Student: The target is a diphthamide synthesis protein from Methanomicrobiaceae, or possibly one domain of it. Its sequence is: ATGADEILFVGTGVFHPTGIQLATHARVVALDPFTGEARIVDASRLVRRRAAVMAKAQDAASFGIIVSTKSGQQRMELARRLVALSDRAFLVAMREVSPAGMLDLGFGAYVNTACPRLAYDDQVRFPVPVLTPPEFEILCGARAWEDYAIDEYLAP

The starting design is a 63-residue minibinder: RLGALRVDVADGIPILHVTDDLDDPDVVRFLAERAVGPRVLEPGDNPIEEMRRAREEARRAAR

A model of the two together, with the target as the first chain:
Amino acid sequence: ATGADEILFVGTGVFHPTGIQLATHARVVALDPFTGEARIVDASRLVRRRAAVMAKAQDAASFGIIVSTKSGQQRMELARRLVALSDRAFLVAMREVSPAGMLDLGFGAYVNTACPRLAYDDQVRFPVPVLTPPEFEILCGARAWEDYAIDEYLAP
Amino acid sequence: RLGALRVDVADGIPILHVTDDLDDPDVVRFLAERAVGPRVLEPGDNPIEEMRRAREEARRAAR
């Protein structure tokens, strides 16, 4: 049950409450409205999983920085900033992120500026690592590890 | 199957387009304002090497 005075999140899933914990450094309790059960959110499991993905990506000879062509999902300015962080990074425009397309292009890893959930929820679908922008910034030395952040994109 | 891959340069930054992306009106408008027009890659071209070449050409043009 949620006896904590810090933050209560009501909902299912782990994406939003983990992001709240990382951003606030607060104790976050997530309450499932369907079962009435509460749990203390522990971002460390997500962070360990993402660190493993980042470790696999760090040796890639090249990175594809994905910008979505779908209306409302185009983060072009972010993608341009990310490309500037490394000579191994190249801008790739696509409508749908496709495992077959990623394999055929030859990049050893990708950075997703489309729907943020693709990197977190769908990694098993992809043949190579797919990073978030903050994760790529860390690999390139532009963001400190202790400033790890969840990629959030709230476009309509 | 990656039909026609295309490389363009927008504001000095090369972009690799997967075939379907040229139908997006937002992408077309972006490129019409900033780009030089896409170059279609030939079968057998290495997309990453073509992107490297486009980057070097853009950097040379900017000097």

Where does it sit?

Tutor: Along the target's strand from A89 to M94, which pairs with the binder's second strand. The target's T69, M76 and R80 lie near the binder's first helix, and D87, F90 and F107 meet its second. All structures and binding outcomes here are computed predictions, not measurements.

Student: The first round makes D26L and I48A in the binder. D26 only grazes the target's Q74, while I48 packs against S62, F90, G106 and F107. How does the pair look for binding?

Tutor: Poor; predicted binding deteriorates, so the start remains our template, the best design so far. L26 finds no stable partner. A48 keeps G106 and F107 and makes a backbone hydrogen bond with L105, but loses S62 and F90. Alanine may be too small here, though D26L could share the blame.

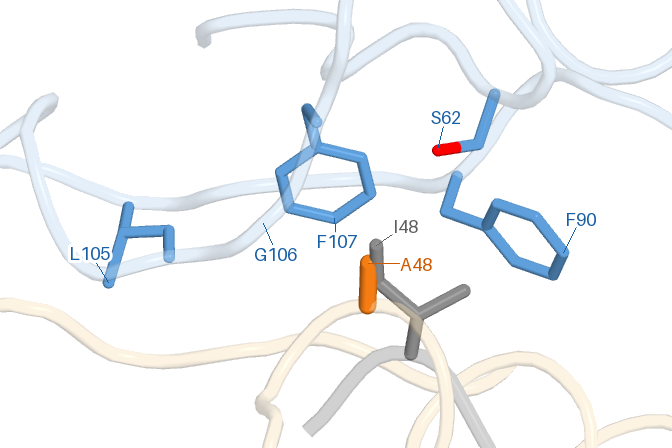
I48A near the target's S62, F90 and F107, with the old side chain gray, the new one orange and target residues blue. Dashes in these pictures mark polar contacts in a single prediction; the description keeps to bonds found in a majority of the models.

Student: Next come L5Y and R55Y. The binder's L5 rests on L105, and R55 forms a salt bridge with D87, hydrogen-bonds to the backbone of D87 and A89, and lies against F90. Would this variant be preferred over the template?

Tutor: No, the template is predicted to bind far better. The pose shifts and Y5 loses L105. Y55 touches V83 and F90 and hydrogen-bonds to the L91 backbone, but gives up D87 and A89. That loop's oxygens probably suit a positive side chain better than an aromatic ring.

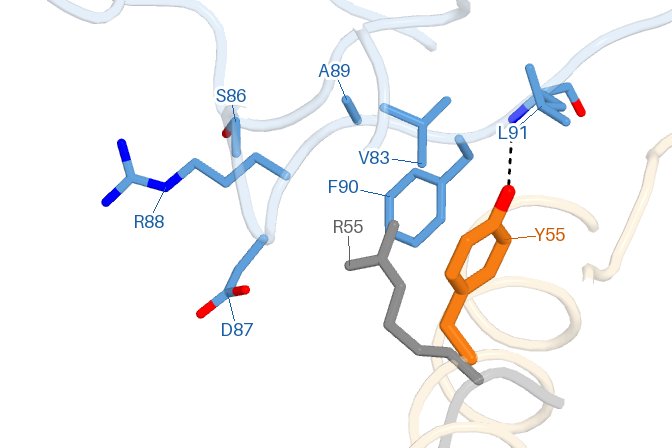
R55Y beside the target's V83, D87, A89, F90 and L91.

Student: I48L and M51L change the second helix, where I48 sits by the target's F107 and both residues touch F90. Is it true that they would leave binding unaffected?

Tutor: No, predicted binding drops. Both leucines keep their predecessors' partners, while small contacts elsewhere come and go, including the loss of the binder's V18 against M94. Side-chain shape may matter, but the contacts offer no clear explanation.

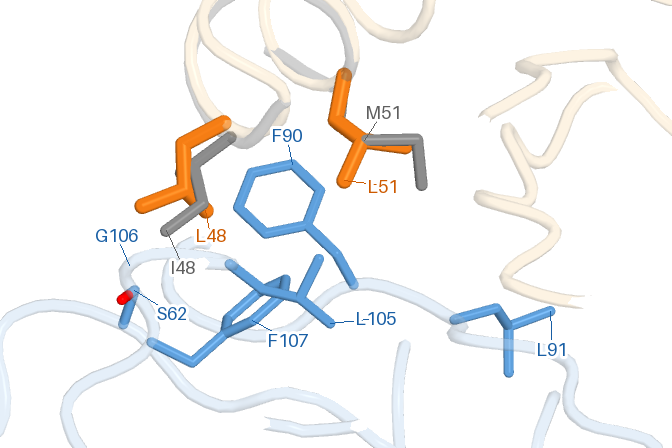
I48L and M51L with the target's S62, F90, G106 and F107.

Student: In the same helix, R52 lies against the target's F90, and R55 holds the D87 loop. Will the target be bound less tightly after R52S and R55K?

Tutor: Yes, less tightly, by prediction. S52 hardly reaches F90. K55 keeps the backbone hydrogen bonds and F90 but loses the salt bridge, and I48 slips off S62 and F90. Positive charge alone may not replace arginine's reach and broad tip, although serine's shortness could also be responsible.

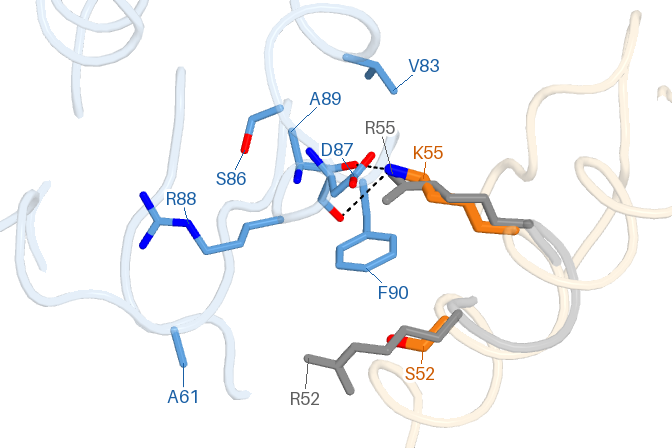
R52S and R55K near the target's D87, A89 and F90.

Student: Say we put in R34Y and N46S. R34, in the first helix, is close to the target's R80, and the loop residue N46 has no lasting contact. Gain, loss, or no real change?

Tutor: A predicted gain, and this becomes the template. Y34 packs against M76, while S46 stays off the target. The binder's D24 now meets R95, and D26 meets K70 and the S71 backbone. Trading repulsion between arginines for a ring against methionine is the likely benefit, though the mutations aren't tested separately.

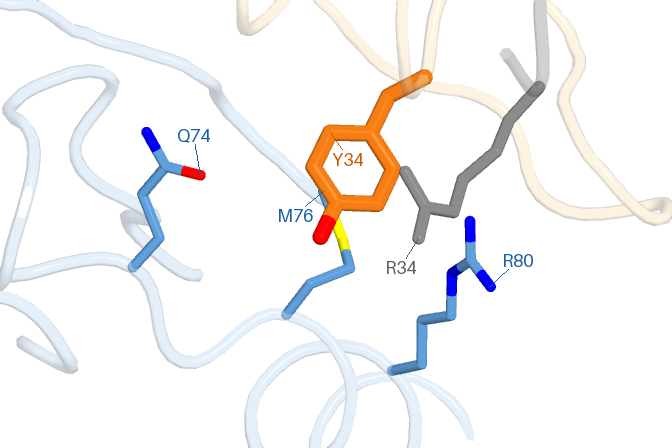
R34Y near the target's Q74, M76 and R80, with the old binder overlaid on the new pose.

Student: Now P14Y and R52S. P14, just before the binder's second strand, only brushes L91, and R52 touches F90. Is this variant a poorer binder than the new template?

Tutor: Yes, it is predicted to be much poorer. Y14 reaches M76 and L91, but S52 nearly loses F90, and the binder's I15 takes up backbone hydrogen bonds with L91 and A93. That suggests altered strand pairing, perhaps because proline was holding the loop's shape.

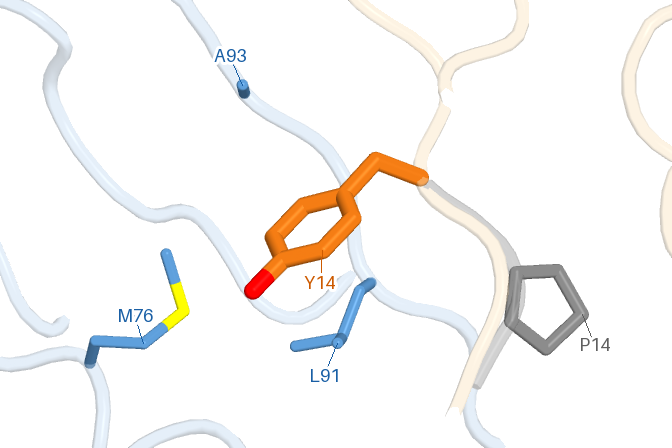
P14Y near the target's M76, L91 and A93, with the old binder overlaid on the new pose.

Student: F30, in the binder's first helix, nestles among V67, T69, Q74, M76 and A93, and M51 touches F90. How do F30L and M51L look?

Tutor: Very poor; modelled binding deteriorates sharply. L51 still touches F90, but L30 holds none of the ring's contacts, and D24 and D26 lose their packing on R95 and K70. The hollow probably needs a large, flat side chain. Still, M51L has appeared in a weaker variant before, so it may contribute.

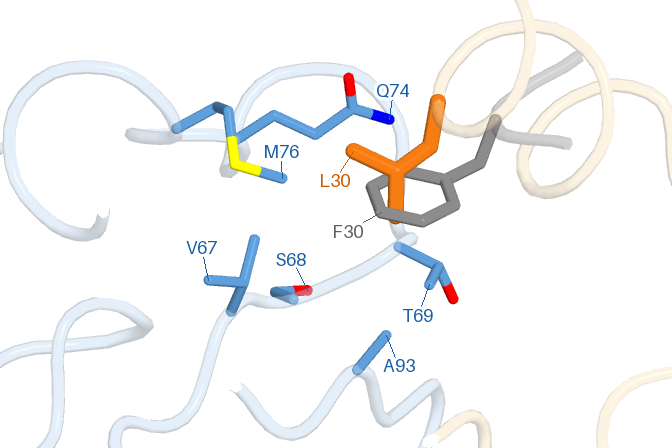
F30L among the target's V67, T69, Q74, M76 and A93.

Student: The binder's D24 forms a salt bridge with R95, and Y34 leans on M76. Would a variant with D24Q and Y34I be preferred?

Tutor: No, the predictions strongly favor the template. Neither new residue keeps a stable contact, and D26 comes away from K70 and S71. Glutamine lacks the charge to pair with arginine, and isoleucine lacks tyrosine's reach, so either could loosen this side of the interface.

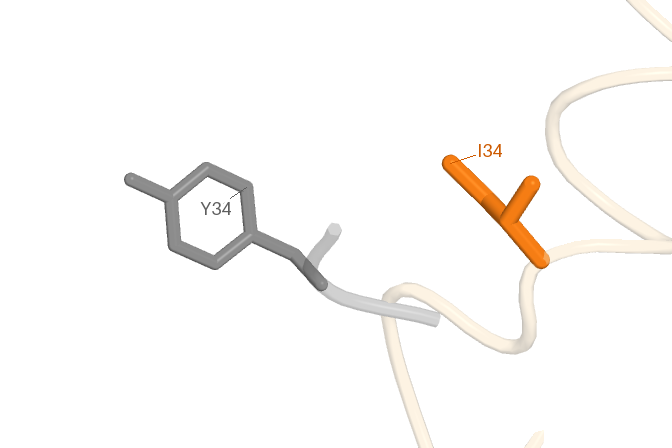
Y34I, with the old binder overlaid on the new pose and no target residue near enough to draw.

Student: D11Q and P14R share a binder loop, where D11 pairs with the target's R80 and P14 skims L91. Would they leave binding unaffected?

Tutor: No, predicted binding falls a long way. Q11 loses the salt bridge, R14 still only skims L91, and I13 leaves R80. The loop has lost both a negative charge facing R80 and a stiffening proline, and either could plausibly account for the fall.

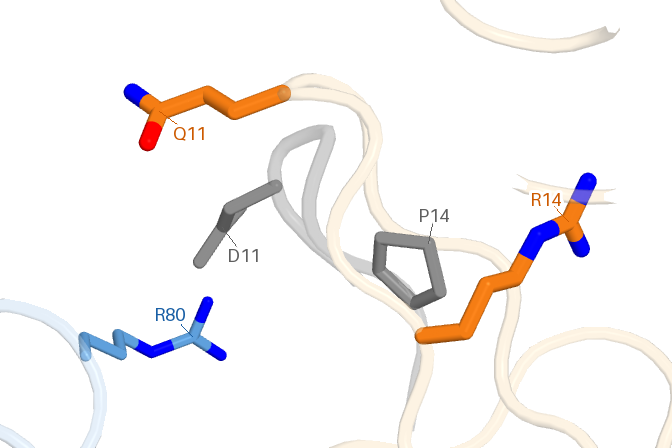
D11Q and P14R with the target's R80.

Student: V9, in a binder loop, has no regular partner, and H17, in the second strand, has only slight contact with A93. Will the target be bound less tightly after V9T and H17L?

Tutor: No, more tightly in the prediction, so both are carried forward. T9 stays clear of the target, while L17 packs against A93. The binder's Y34 gains a hydrogen bond to Q74, D26 meets T69 and L16 meets L105, though L2 and L5 leave L105. Nonpolar leucine probably suits alanine's methyl group better than histidine does, but V9T may also help.

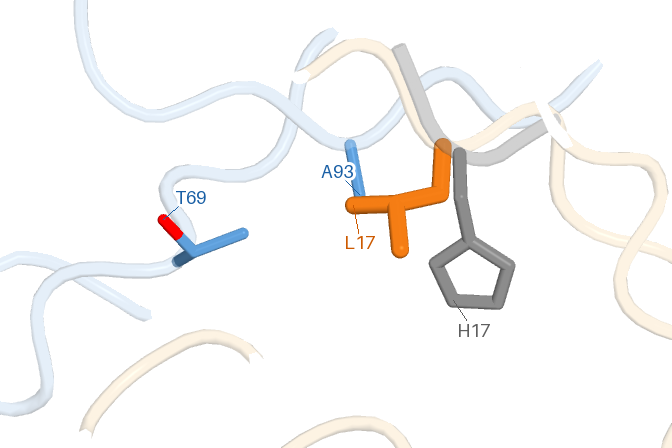
H17L beside the target's T69 and A93.

Student: Say we add V36T and I48V. The loop residue V36 has no settled contact, and I48 now touches S62, G106 and F107. Gain, loss, or no real change?

Tutor: No real change is predicted, and the template stays. T36 makes no lasting contact either. V48 loses S62 but keeps G106 and F107, suggesting that a slightly smaller branched side chain is enough and that the S62 contact is dispensable.

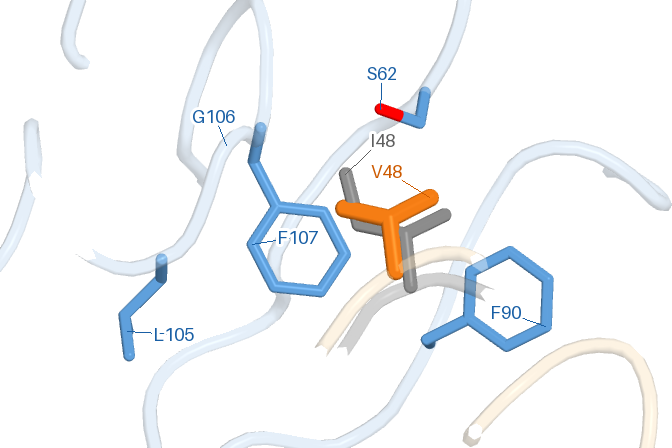
I48V near the target's S62, G106 and F107.

Student: Then L17F and I48P, where L17 rests on A93 and I48 on S62, G106 and F107. Is that a poorer binder?

Tutor: Yes, far poorer, as modelled. F17 keeps A93 and adds T69, but Y34 loses its hydrogen bond to Q74. P48 has the same partners as the tolerated valine, so lost packing there is an unlikely cause. Proline may disturb the helix's start, or the new ring may crowd its neighbors.

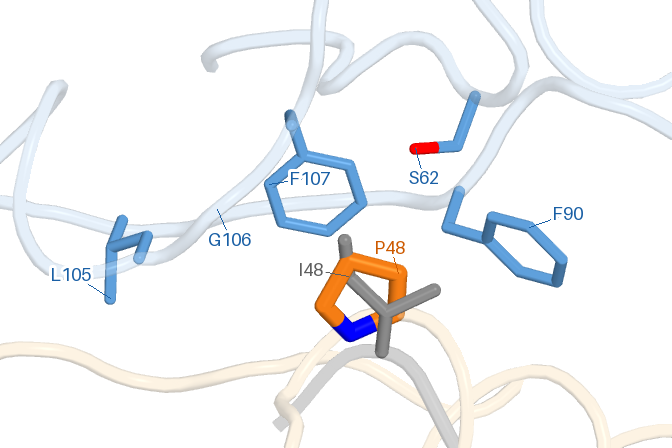
I48P near the target's S62, G106 and F107.

Student: Neither A4, in the binder's first strand, nor E50, in its second helix, stays in touch with the target. How do A4Y and E50V look?

Tutor: Unremarkable, with predicted binding about unchanged, so neither is kept. Y4 reaches L105, while V50 remains out of contact. An extra contact at this edge apparently adds little.

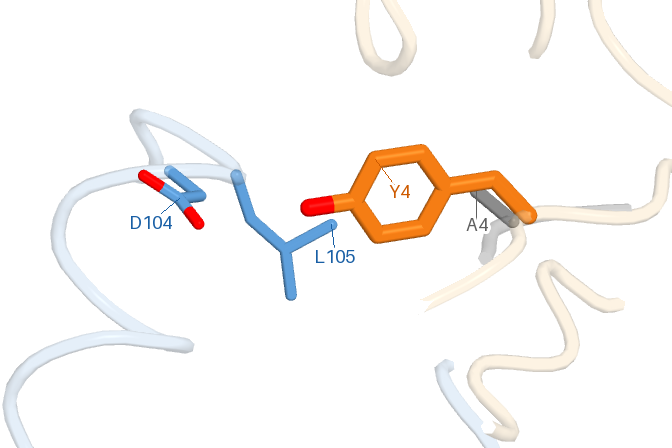
A4Y beside the target's D104 and L105.

Student: Would A4Y together with I48V be preferred? Again, A4 has no partner, and I48 touches S62, G106 and F107.

Tutor: No; neither design is predicted to bind better. Y4 meets L105 as the binder's L16 leaves it, V48 drops S62, and R52 gains a hydrogen bond to the A61 backbone. These small exchanges may simply balance out.

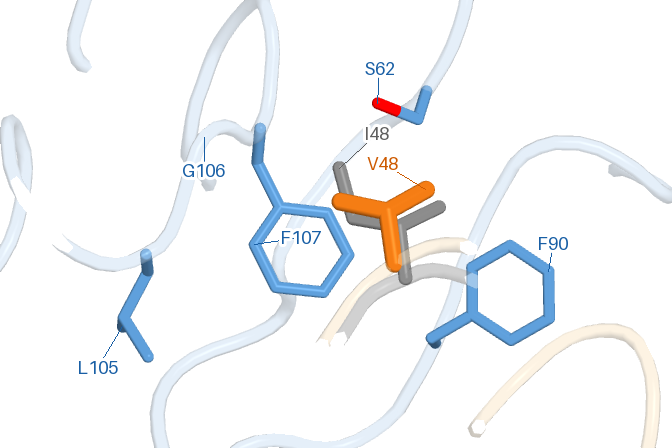
I48V with the target's S62, L105, G106 and F107.

Student: Now I48V, at that same patch, comes with V28L, a first-helix position without a target partner. Would binding be unaffected?

Tutor: Yes, essentially unaffected in the prediction, and the template stands. L28 stays off the target, V48 holds G106 and F107, and R52 again reaches the A61 backbone. Valine has now been neutral with different companions, which strengthens the case that it is tolerated.

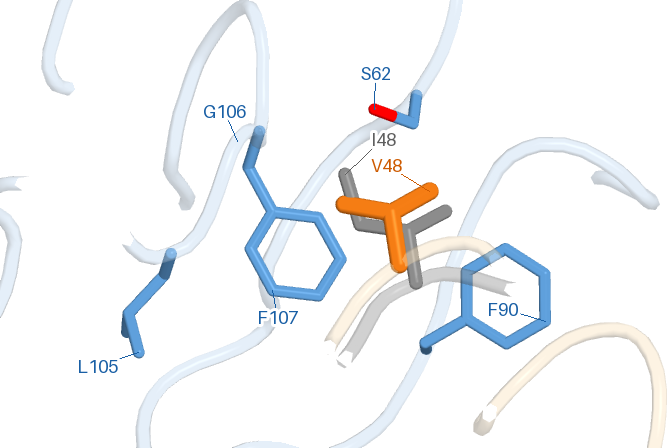
I48V beside the target's S62, F90, G106 and F107.

Student: The binder's I13 packs against R80, while V18 hydrogen-bonds through its backbone to A93 and touches L105. Will the target be bound less tightly after I13T and V18A?

Tutor: No, about equally tightly by prediction, so the template is retained. T13 leaves R80 and only grazes V83 and L91. A18 keeps both the hydrogen bond and L105. Position 18 probably works mainly through its backbone, and I13's packing seems expendable.

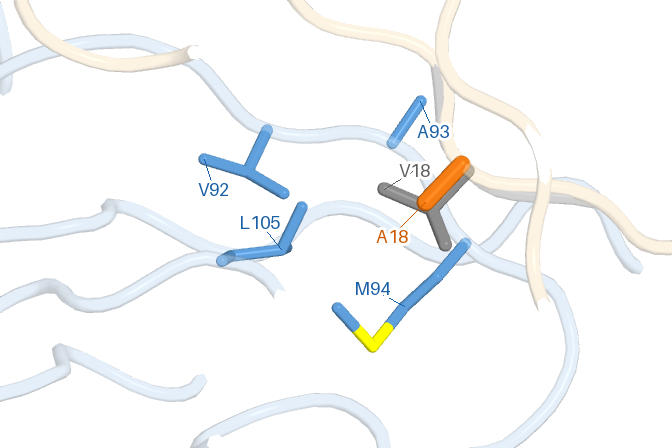
V18A along the target's V92, A93, M94 and L105.

Student: Say we make D11R and R55P. D11 pairs with R80, and R55 hydrogen-bonds to the backbone of D87 and A89 and touches F90. Gain, loss, or no real change?

Tutor: A large predicted loss. R11 finds a salt bridge with the target's E77 but brings its positive charge against R80. P55 loses its hold on the target, and R59 loses its salt bridge with D87. Charge repulsion and a proline within the helix are both plausible causes.

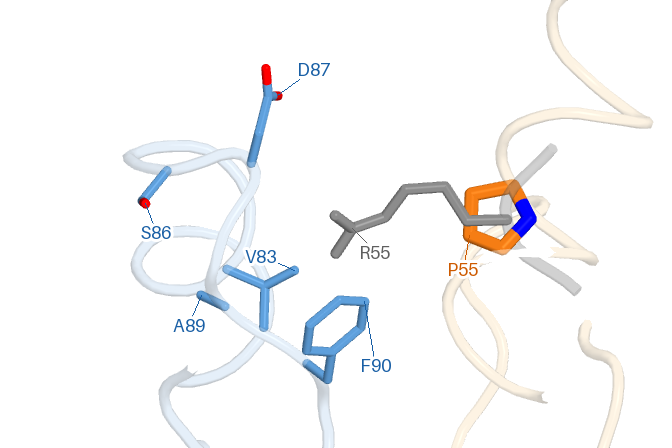
R55P near the target's D87, A89 and F90.

Student: Which design comes out best overall?

Tutor: The template carrying V9T, H17L, R34Y and N46S. It is predicted to bind better than the start, with a confidently modelled interface: RLGALRVDTADGIPILLVTDDLDDPDVVRFLAEYAVGPRVLEPGDSPIEEMRRAREEARRAAR

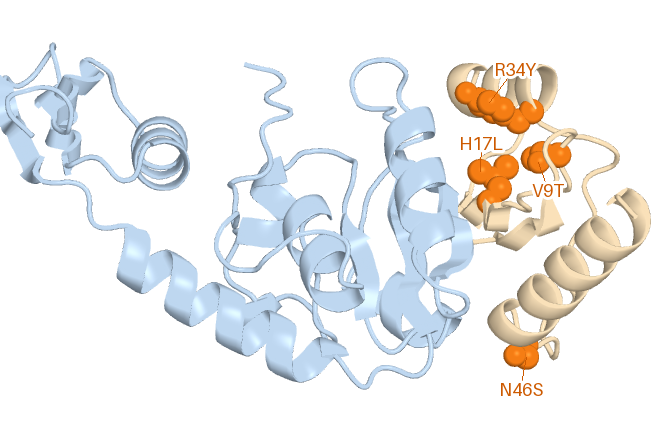
The final complex, with the target pale blue, the binder pale orange and the side chains that differ from the start as orange spheres.

Student: So what does this target want from a binder?

Tutor: The predictions favor a strand whose backbone, at binder positions 16 and 18, pairs with the target's L91 and A93, with leucine at 17 against A93. They favor aromatic rings at 30 and 34 around M76, and acidic residues at 11, facing R80, and at 24 and 26, facing R95. In the second helix they favor isoleucine or valine at 48 against G106 and F107, M51 and R52 against F90, and arginines at 55 and 59 for the D87 loop.

They argue against positive charge near R80, smaller nonaromatic residues at 30 or 34, proline at 48 or 55, and replacing the binder's P14 or R55. Since mutations always come in pairs here, each individual preference remains an inference.